Mutating a nanobody against a putative acyl carrier protein

The surface this nanobody covers on its target, a putative acyl carrier protein from Maridesulfovibrio, combines helical stretches with neighboring loops. It offers an exposed phenylalanine and nearby leucines, set among polar and acidic side chains. Each reported effect rests on a computer's assessment of a modelled interface, so structures and outcomes alike are calculated, not measured.

Target sequence: MLNKIKKILSKITGCNADNISGDTLIKDIEGWDSLKHIKIILAIEETFDIVFKSSEIENFTDVNSIVFLLQDKS

Starting nanobody: QVQLVESGGGLVQAGGSLRLSCAASGFTSPINYMAWYRQAPGKEREWVAAIFVKDGTTKYADSVKGRFTISRDNAKNTVYLQMNSLKPEDTAVYYCYVNSGGAYWGQGTQVTVSA

Computed backbone of the complex, before any changes:
């Protein structure tokens, strides 16, 4: 799960996936901007075939938080 | 200075219960979420549970769902892990973790579950 999320982040931001860890803040990823943030959310929803609630999206902080928020959605 | 102090670990028989506490102090940035991780000897550290401060959302690893409960005292920056129906496989050092613009780890507390 974490590796799939890292690949999505790398593709959208251009940052090498090897430079992204679970503790990496999403906003600190090189190449991140607010439009890419939206693209990241949509790509994760498509990859895992889920829909995040607005409250869940507001809880995205580091890469690990995305993994945690996916736990009840499979 | 940031401090995370875990307590409540110990030795318990299988089927028993323990409650872990983590007192958090010294944070200057807002806390985003608090979590528990565990590490058994010879294994990688694994996530157990998280609680998001903004709305109180809780999430659990599949291995502990229905047995463990994470909670937080909003007034005291203290996170708890209530562990019920403990199994020998739950034996590990349990670490408190806080995300507050960075990663902060406690020193760990040993939980040992005997058959």
């Amino acid at each position: 799960m974490l590796n799939k999320i890292k690949k999505i982040l790398s593709k959208i931001t251009g940052c090498n996936a090897d430079n992204i860890s679970g503790d990496t803040l999403i906003k600190d990823i090189e190449g991140w901007d607010s439009l890419k943030h939206i693209k990241i959310i949509l790509a994760i929803e498509e990859t895992f075939d889920i829909v995040f609630k607005s409250s869940e999206i507001e809880n995205f902080t580091d890469v690990n938080s995305i993994v945690f928020l996916l736990q009840d959605k499979s | 200075q940031v401090q995370l102090v875990e307590s409540g670990g110990g030795l318990v028989q299988a089927g028993g219960s323990l409650r872990l506490s983590c007192a958090a102090s010294g944070f200057t940035s807002p806390i985003n979420y608090m979590a528990w991780y565990r590490q058994a000897p010879g294994k990688e550290r694994e996530w157990v549970a998280a609680i998001f401060v903004k709305d109180g959302t809780t999430k659990y690893a599949d291995s502990v769902k229905g047995r463990f409960t994470i909670s937080r005292d909003n007034a005291k920056n203290t996170v708890y892990l209530q562990m019920n129906s403990l199994k020998p496989e739950d034996t590990a050092v349990y670490y408190c973790y806080v995300n507050s613009g960075g990663a902060y780890w406690g020193q760990g507390t040993q939980v040992t579950v005997s058959a």

Residues are numbered sequentially along each chain, without an antibody numbering scheme. In the starting model, the binder's Y33, W47, A50, F52 and K59 surround the target's helical F68. The binder's Y33, Y97 and N99 hydrogen-bond to the target's loop residue D62, while binder K54 and K65 form salt bridges with target E58 and D72, respectively.

All mutations are in the binder. Each variant is made from and compared with the reference, meaning the best design so far, which is initially the starting nanobody.

What does Y97W do in CDR3? It is predicted to destabilize the complex strongly, and no reliable binding pose emerges. The original tyrosine hydrogen-bonds to the target's D23 and D62. Tryptophan is bulkier and carries its hydrogen-bond donor in a different place, so it may be unable to serve these acidic loop residues.

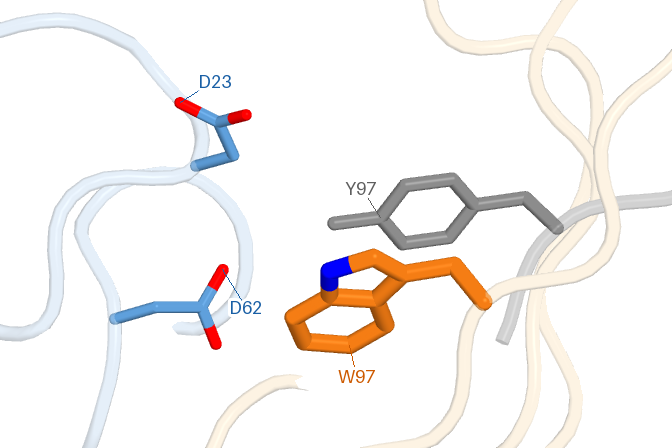
Y97W is shown with target D23 and D62, with the old side chain in gray, the new one in orange and target residues in blue. The close-ups each come from a single predicted structure, whose polar contacts are dashed; the text follows the consensus of the predictions, so the two can differ.

How does N32V, in CDR1, fare? This mutation is predicted to destabilize the complex. Valine keeps asparagine's contact with target T61 and also reaches N59, while binder Y37 gains a hydrogen bond to target N64. However, the hydrogen bonds from binder D55 to target N59 and from binder Y97 to target D23 disappear, as does binder A103's contact with D23. The branched, nonpolar side chain may shift the fit at the expense of contacts elsewhere.

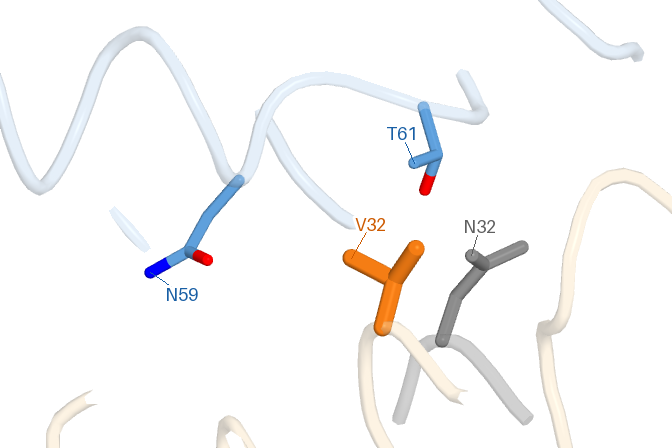
N32V is shown with target N59 and T61.

What follows from Y33R, also in CDR1? A large destabilization is predicted, with no dependable placement of the nanobody. Y33 hydrogen-bonds to target D62 and lies against D62, S65 and F68. Arginine could in principle pair with the aspartate, but its flexible chain is probably a poor substitute for a phenol ring.

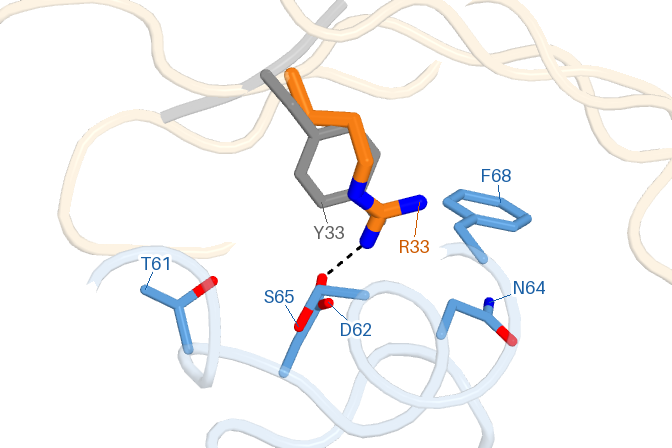
Y33R is shown with target T61, D62, N64, S65 and F68.

What is the effect of K59W in CDR2? The variant is predicted to destabilize the complex severely, and its pose is uncertain. K59 rests against target F68. Although an aromatic partner might seem suitable, a broad, uncharged indole may not fit where the slender lysine lies.

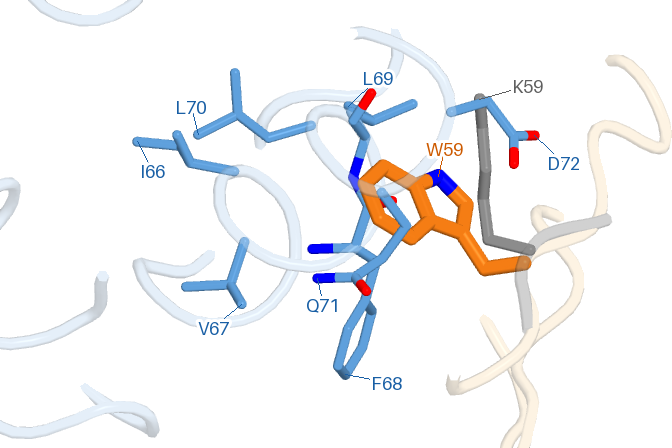
K59W, laid onto the reference pose, is shown with the target stretch from I66 to D72.

How does the complex respond to Y33I? It is predicted to be strongly destabilized, and the model finds no convincing arrangement. Isoleucine is hydrophobic, but it has neither a flat ring to lay against target F68 nor a polar group to offer D62. Either loss could contribute.

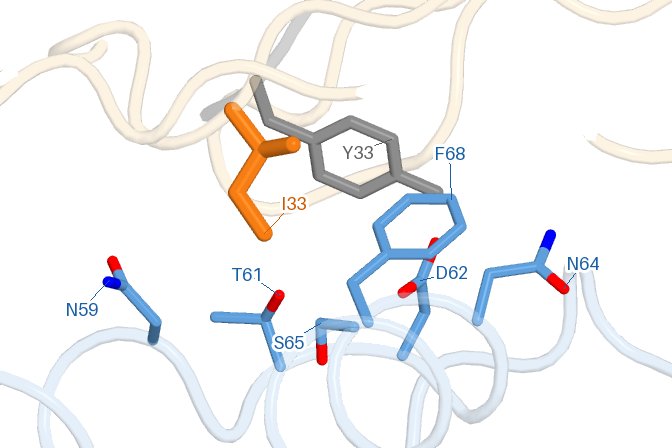
Y33I is shown with target N59, T61, D62, N64, S65 and F68.

What happens with F52Y in CDR2? The prediction is a large destabilization, without a trustworthy pose. F52 nestles against the target's helical N59, S65, F68 and L69. Tyrosine adds only a hydroxyl, which suggests that this site lacks either room for it or a partner to make up for burying it.

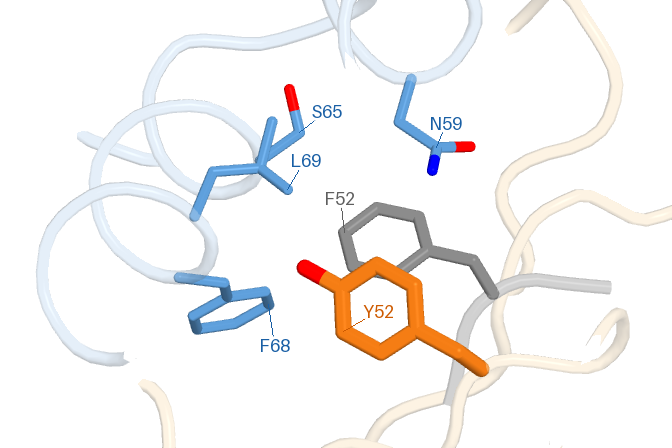
F52Y is shown with target N59, S65, F68 and L69.

Where does Y33M leave the complex? It is predicted to destabilize it greatly, leaving the binding geometry unresolved. Methionine can adapt to many nonpolar surfaces, yet it cannot reproduce tyrosine's hydrogen bond to target D62. Flexible hydrophobic bulk appears insufficient here.

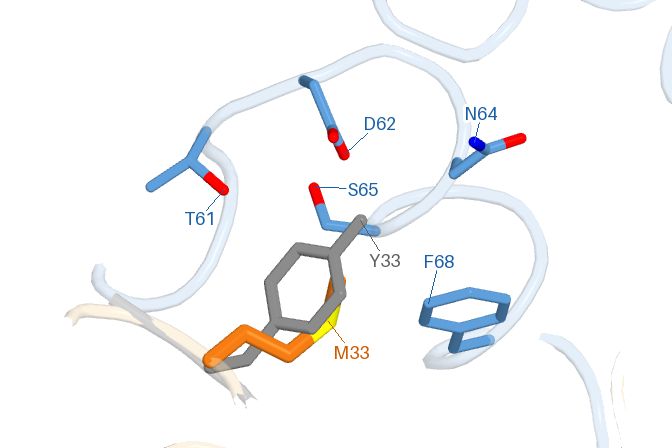
Y33M, laid onto the reference pose, is shown with target T61, D62, N64, S65 and F68.

And what of Y33F? Strong destabilization is predicted, with no credible pose. This is an informative comparison because phenylalanine keeps the ring and removes only the hydroxyl. The likely lesson is that the hydrogen bond to target D62 matters, beyond the ring's contact with S65 and F68.

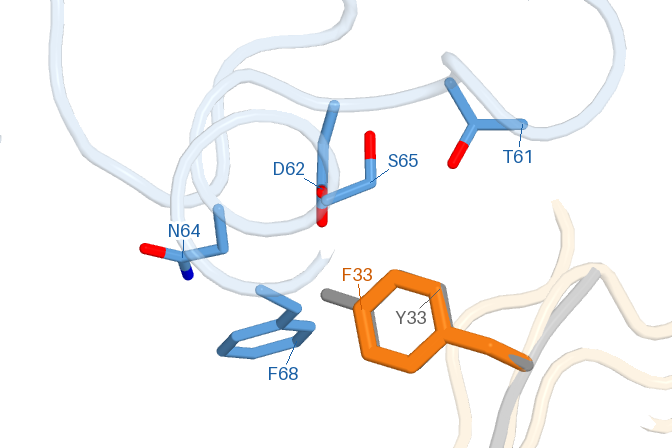
Y33F, laid onto the reference pose, is shown with target T61, D62, N64, S65 and F68.

What does Y33S do? It is predicted to destabilize the complex sharply, and the nanobody cannot be placed with confidence. Serine has a hydroxyl, but is probably too short to bring it to target D62 or to cover F68. Together, the variants at this position suggest that both the hydroxyl and the ring that positions it are needed.

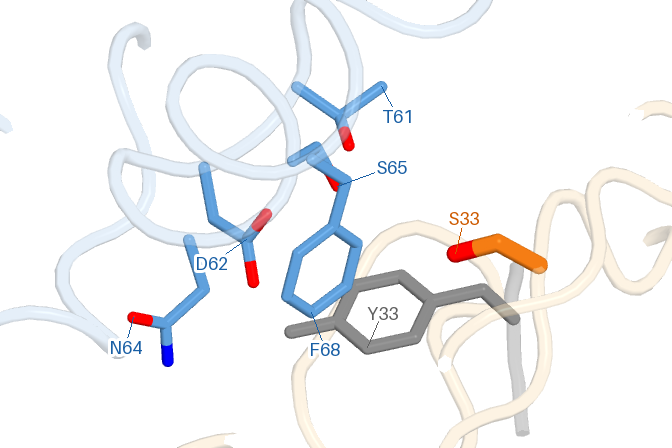
Y33S is shown with target T61, D62, N64, S65 and F68.

How does F52T compare with the reference? The mutation is predicted to destabilize the complex heavily, with no well-defined pose. Small, polar threonine would leave much of the surface around target F68 and L69 uncovered. Taken with F52Y, this points to a site closely matched to phenylalanine's size and nonpolar character.

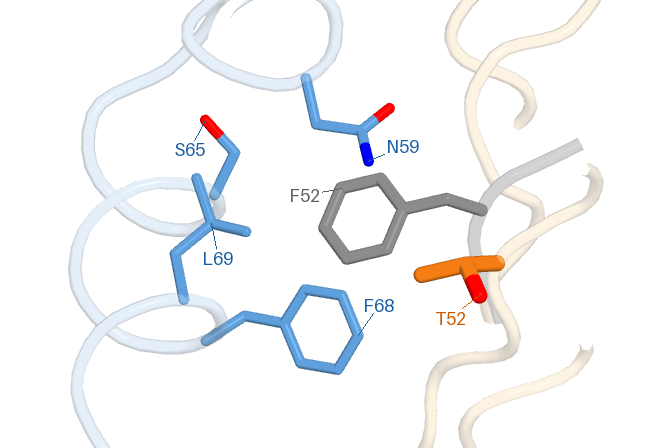
F52T is shown with target N59, S65, F68 and L69.

What comes of A50Y in CDR2? A major destabilization is predicted, and no reliable pose is found. Alanine's methyl group already touches target F68, alongside the binder's W47 and F52. A tyrosine would probably crowd the space that the target's ring occupies.

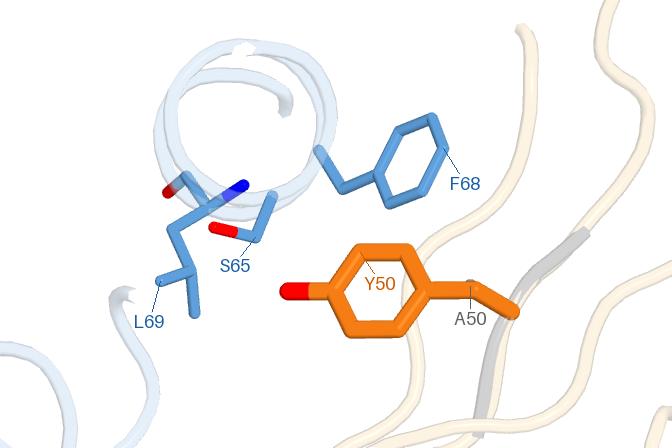
A50Y, laid onto the reference pose, is shown with target S65, F68 and L69.

What does N99R do in CDR3? It is predicted to stabilize the complex. Asparagine makes a hydrogen bond to target D62, whereas arginine forms a salt bridge with it, hydrogen-bonds to the backbone of D23, and lies along L25, T61 and D62. Binder A103 loses its contact with D23. The long, positive side chain seems to suit these acidic loops, spanning them while supplying nonpolar contact along its stem. This variant becomes the reference.

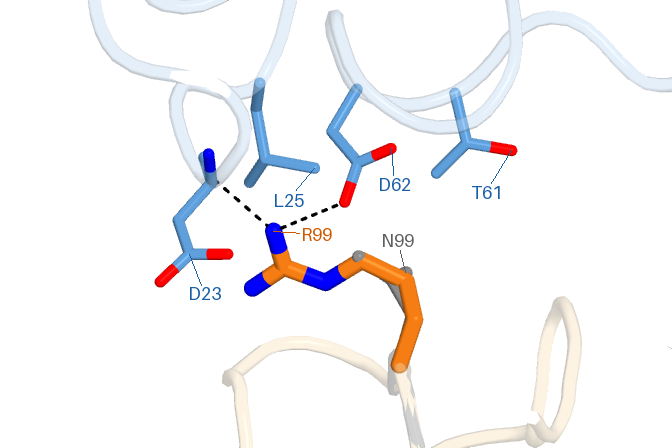
N99R is shown with target D23, L25, T61 and D62.

What is the result of G101N, nearby in CDR3? The complex is predicted to be stabilized. Glycine and asparagine alike only graze target L25, so the contacts do not explain the gain. An influence on the shape or flexibility of CDR3 is possible, but conjectural. The reference now carries N99R and G101N.

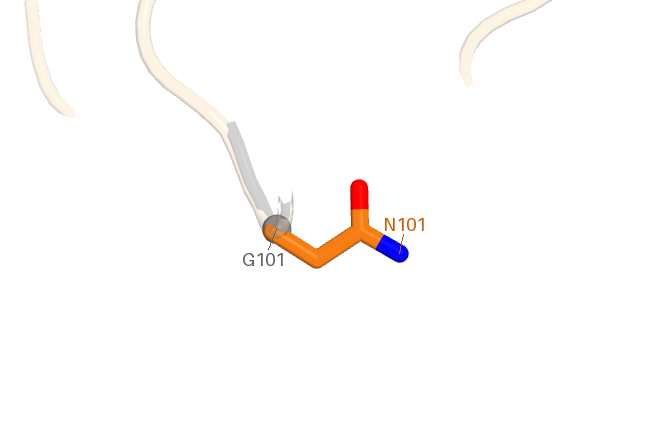
G101N is shown with no target residue close enough to be drawn.

How does D55N in CDR2 fare? It is predicted to destabilize the complex. The binder's aspartate hydrogen-bonds to target N59. Asparagine keeps that bond and adds others to target E58 and the backbone of target S55, so the contacts do not account for the decline. Extra hydrogen bonds in a model need not mean a more favorable interface.

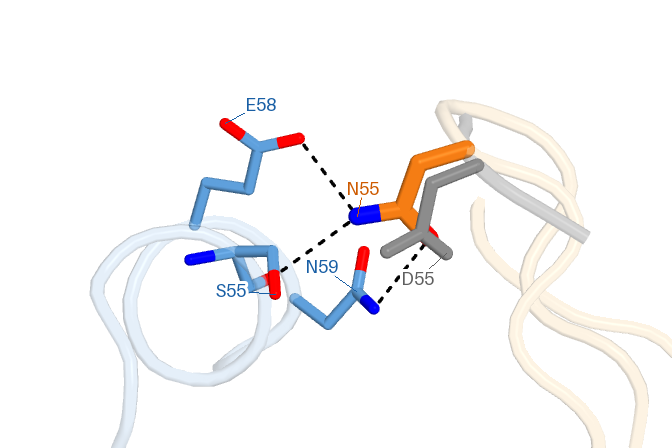
D55N is shown with target S55, E58 and N59.

What happens with K59F? A large destabilization is predicted. In the current reference, K59 touches target F68, L69 and Q71 and hydrogen-bonds to the backbone of Q71. Phenylalanine touches F68, L69 and D72, but loses Q71. Elsewhere, binder N32 gains a hydrogen bond to target T61, and binder A103 regains contact with target D23. Against that, binder Y33 loses target S65, binder F52 loses target L69, and binder D55 loses its hydrogen bond to target N59. Exchanging the amine for a ring appears both to remove a polar anchor and to disturb the central packing.

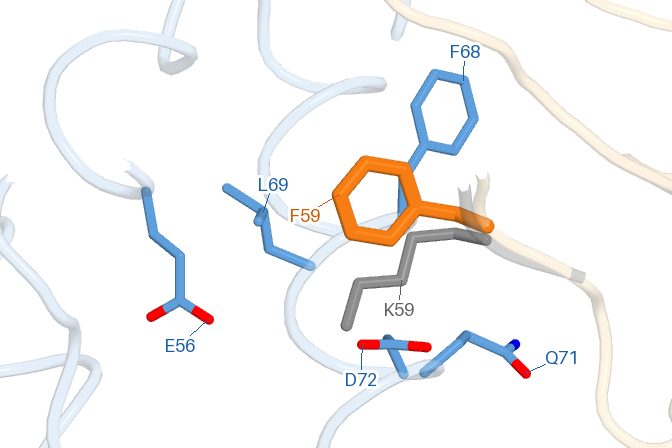
K59F is shown with target E56, F68, L69, Q71 and D72.

What is the effect of N32Q? Predicted stability is essentially unchanged. Glutamine touches target T61 as asparagine does, and binder Y33 also comes into contact with T61. Compared with valine, a longer amide seems easier to accommodate beside this polar residue. It offers no clear advantage, so the reference keeps N32.

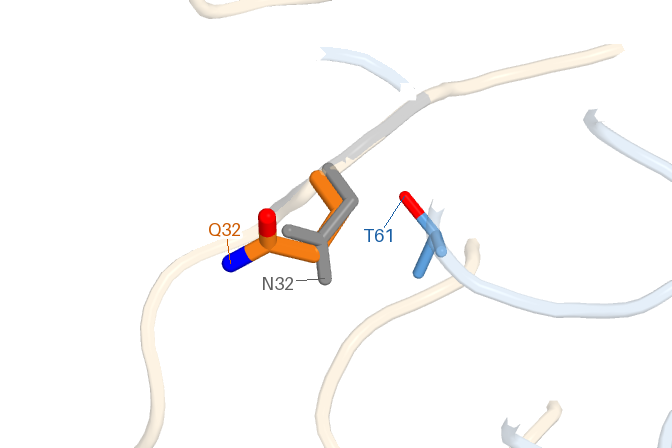
N32Q is shown with target T61.

How does the complex respond to K59I? It is predicted to be severely destabilized, with no dependable pose. Isoleucine is short and branched, and its side chain cannot hydrogen-bond to the backbone of target Q71. Like the tryptophan and phenylalanine variants, it suggests that hydrophobicity cannot replace lysine's combination of a slim stem and a charged tip.

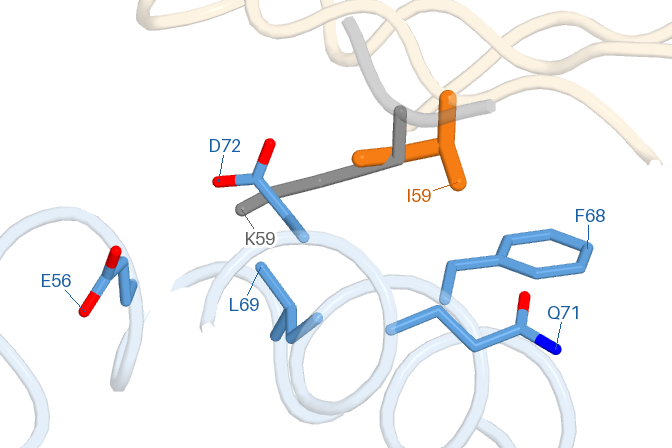
K59I is shown with target E56, F68, L69, Q71 and D72.

What does Y97K do? It is predicted to leave the complex about as stable as before. In this reference, Y97 hydrogen-bonds to target D23 but no longer to D62. Lysine replaces that bond with a salt bridge to D23, while binder R99 loses contact with target T61. The position apparently accepts different side chains whose polar tips can reach D23, though the tryptophan variant was tested before R99 was present. The reference keeps Y97.

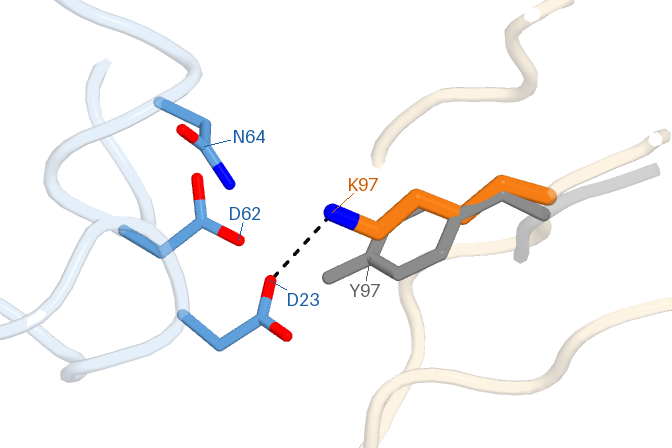
Y97K is shown with target D23, D62 and N64.

The best design overall carries N99R and G101N, which together are predicted to stabilize the complex greatly relative to the start. Its modelled interface is only moderately confident.

Final nanobody: QVQLVESGGGLVQAGGSLRLSCAASGFTSPINYMAWYRQAPGKEREWVAAIFVKDGTTKYADSVKGRFTISRDNAKNTVYLQMNSLKPEDTAVYYCYVRSNGAYWGQGTQVTVSA

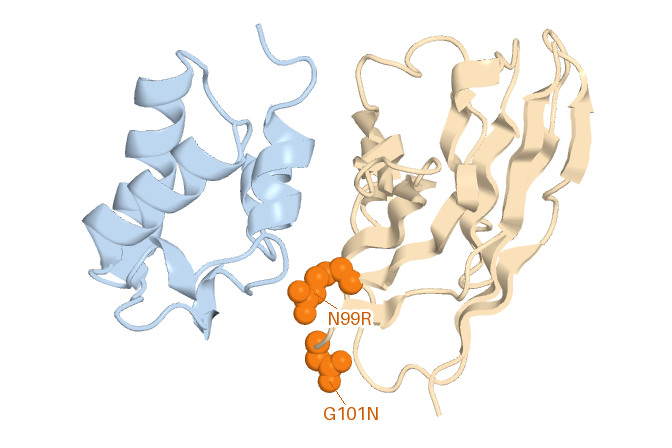
The whole final complex is shown with the target in pale blue, the binder in pale orange and the side chains that differ from the start as orange spheres.

On this target, the predictions favor a close fit around F68, flanked by polar anchors. The binder's part of that fit is phenylalanine at 52, a small alanine at 50, and tyrosine at 33, whose hydroxyl reaches target D62. Lysine at 59 both lines the patch and bonds to the backbone of target Q71. Binder W47 and the salt bridge from binder K65 to target D72 persist, but neither is tested by mutation. The same holds for the binder's own D62, which sits near the like-charged target D72.

At the target's acidic loops, the predictions favor arginine at binder position 99 to span D23 and D62, with tyrosine or lysine at 97 to engage D23. An amide suits binder position 32, while asparagine at 101 and aspartate at 55 are preferred for reasons the contacts leave open. The predictions argue against replacing Y33 or F52, even with close relatives, against hydrophobic replacements at 32 or 59, and against bulky ring substitutions such as A50Y and Y97W.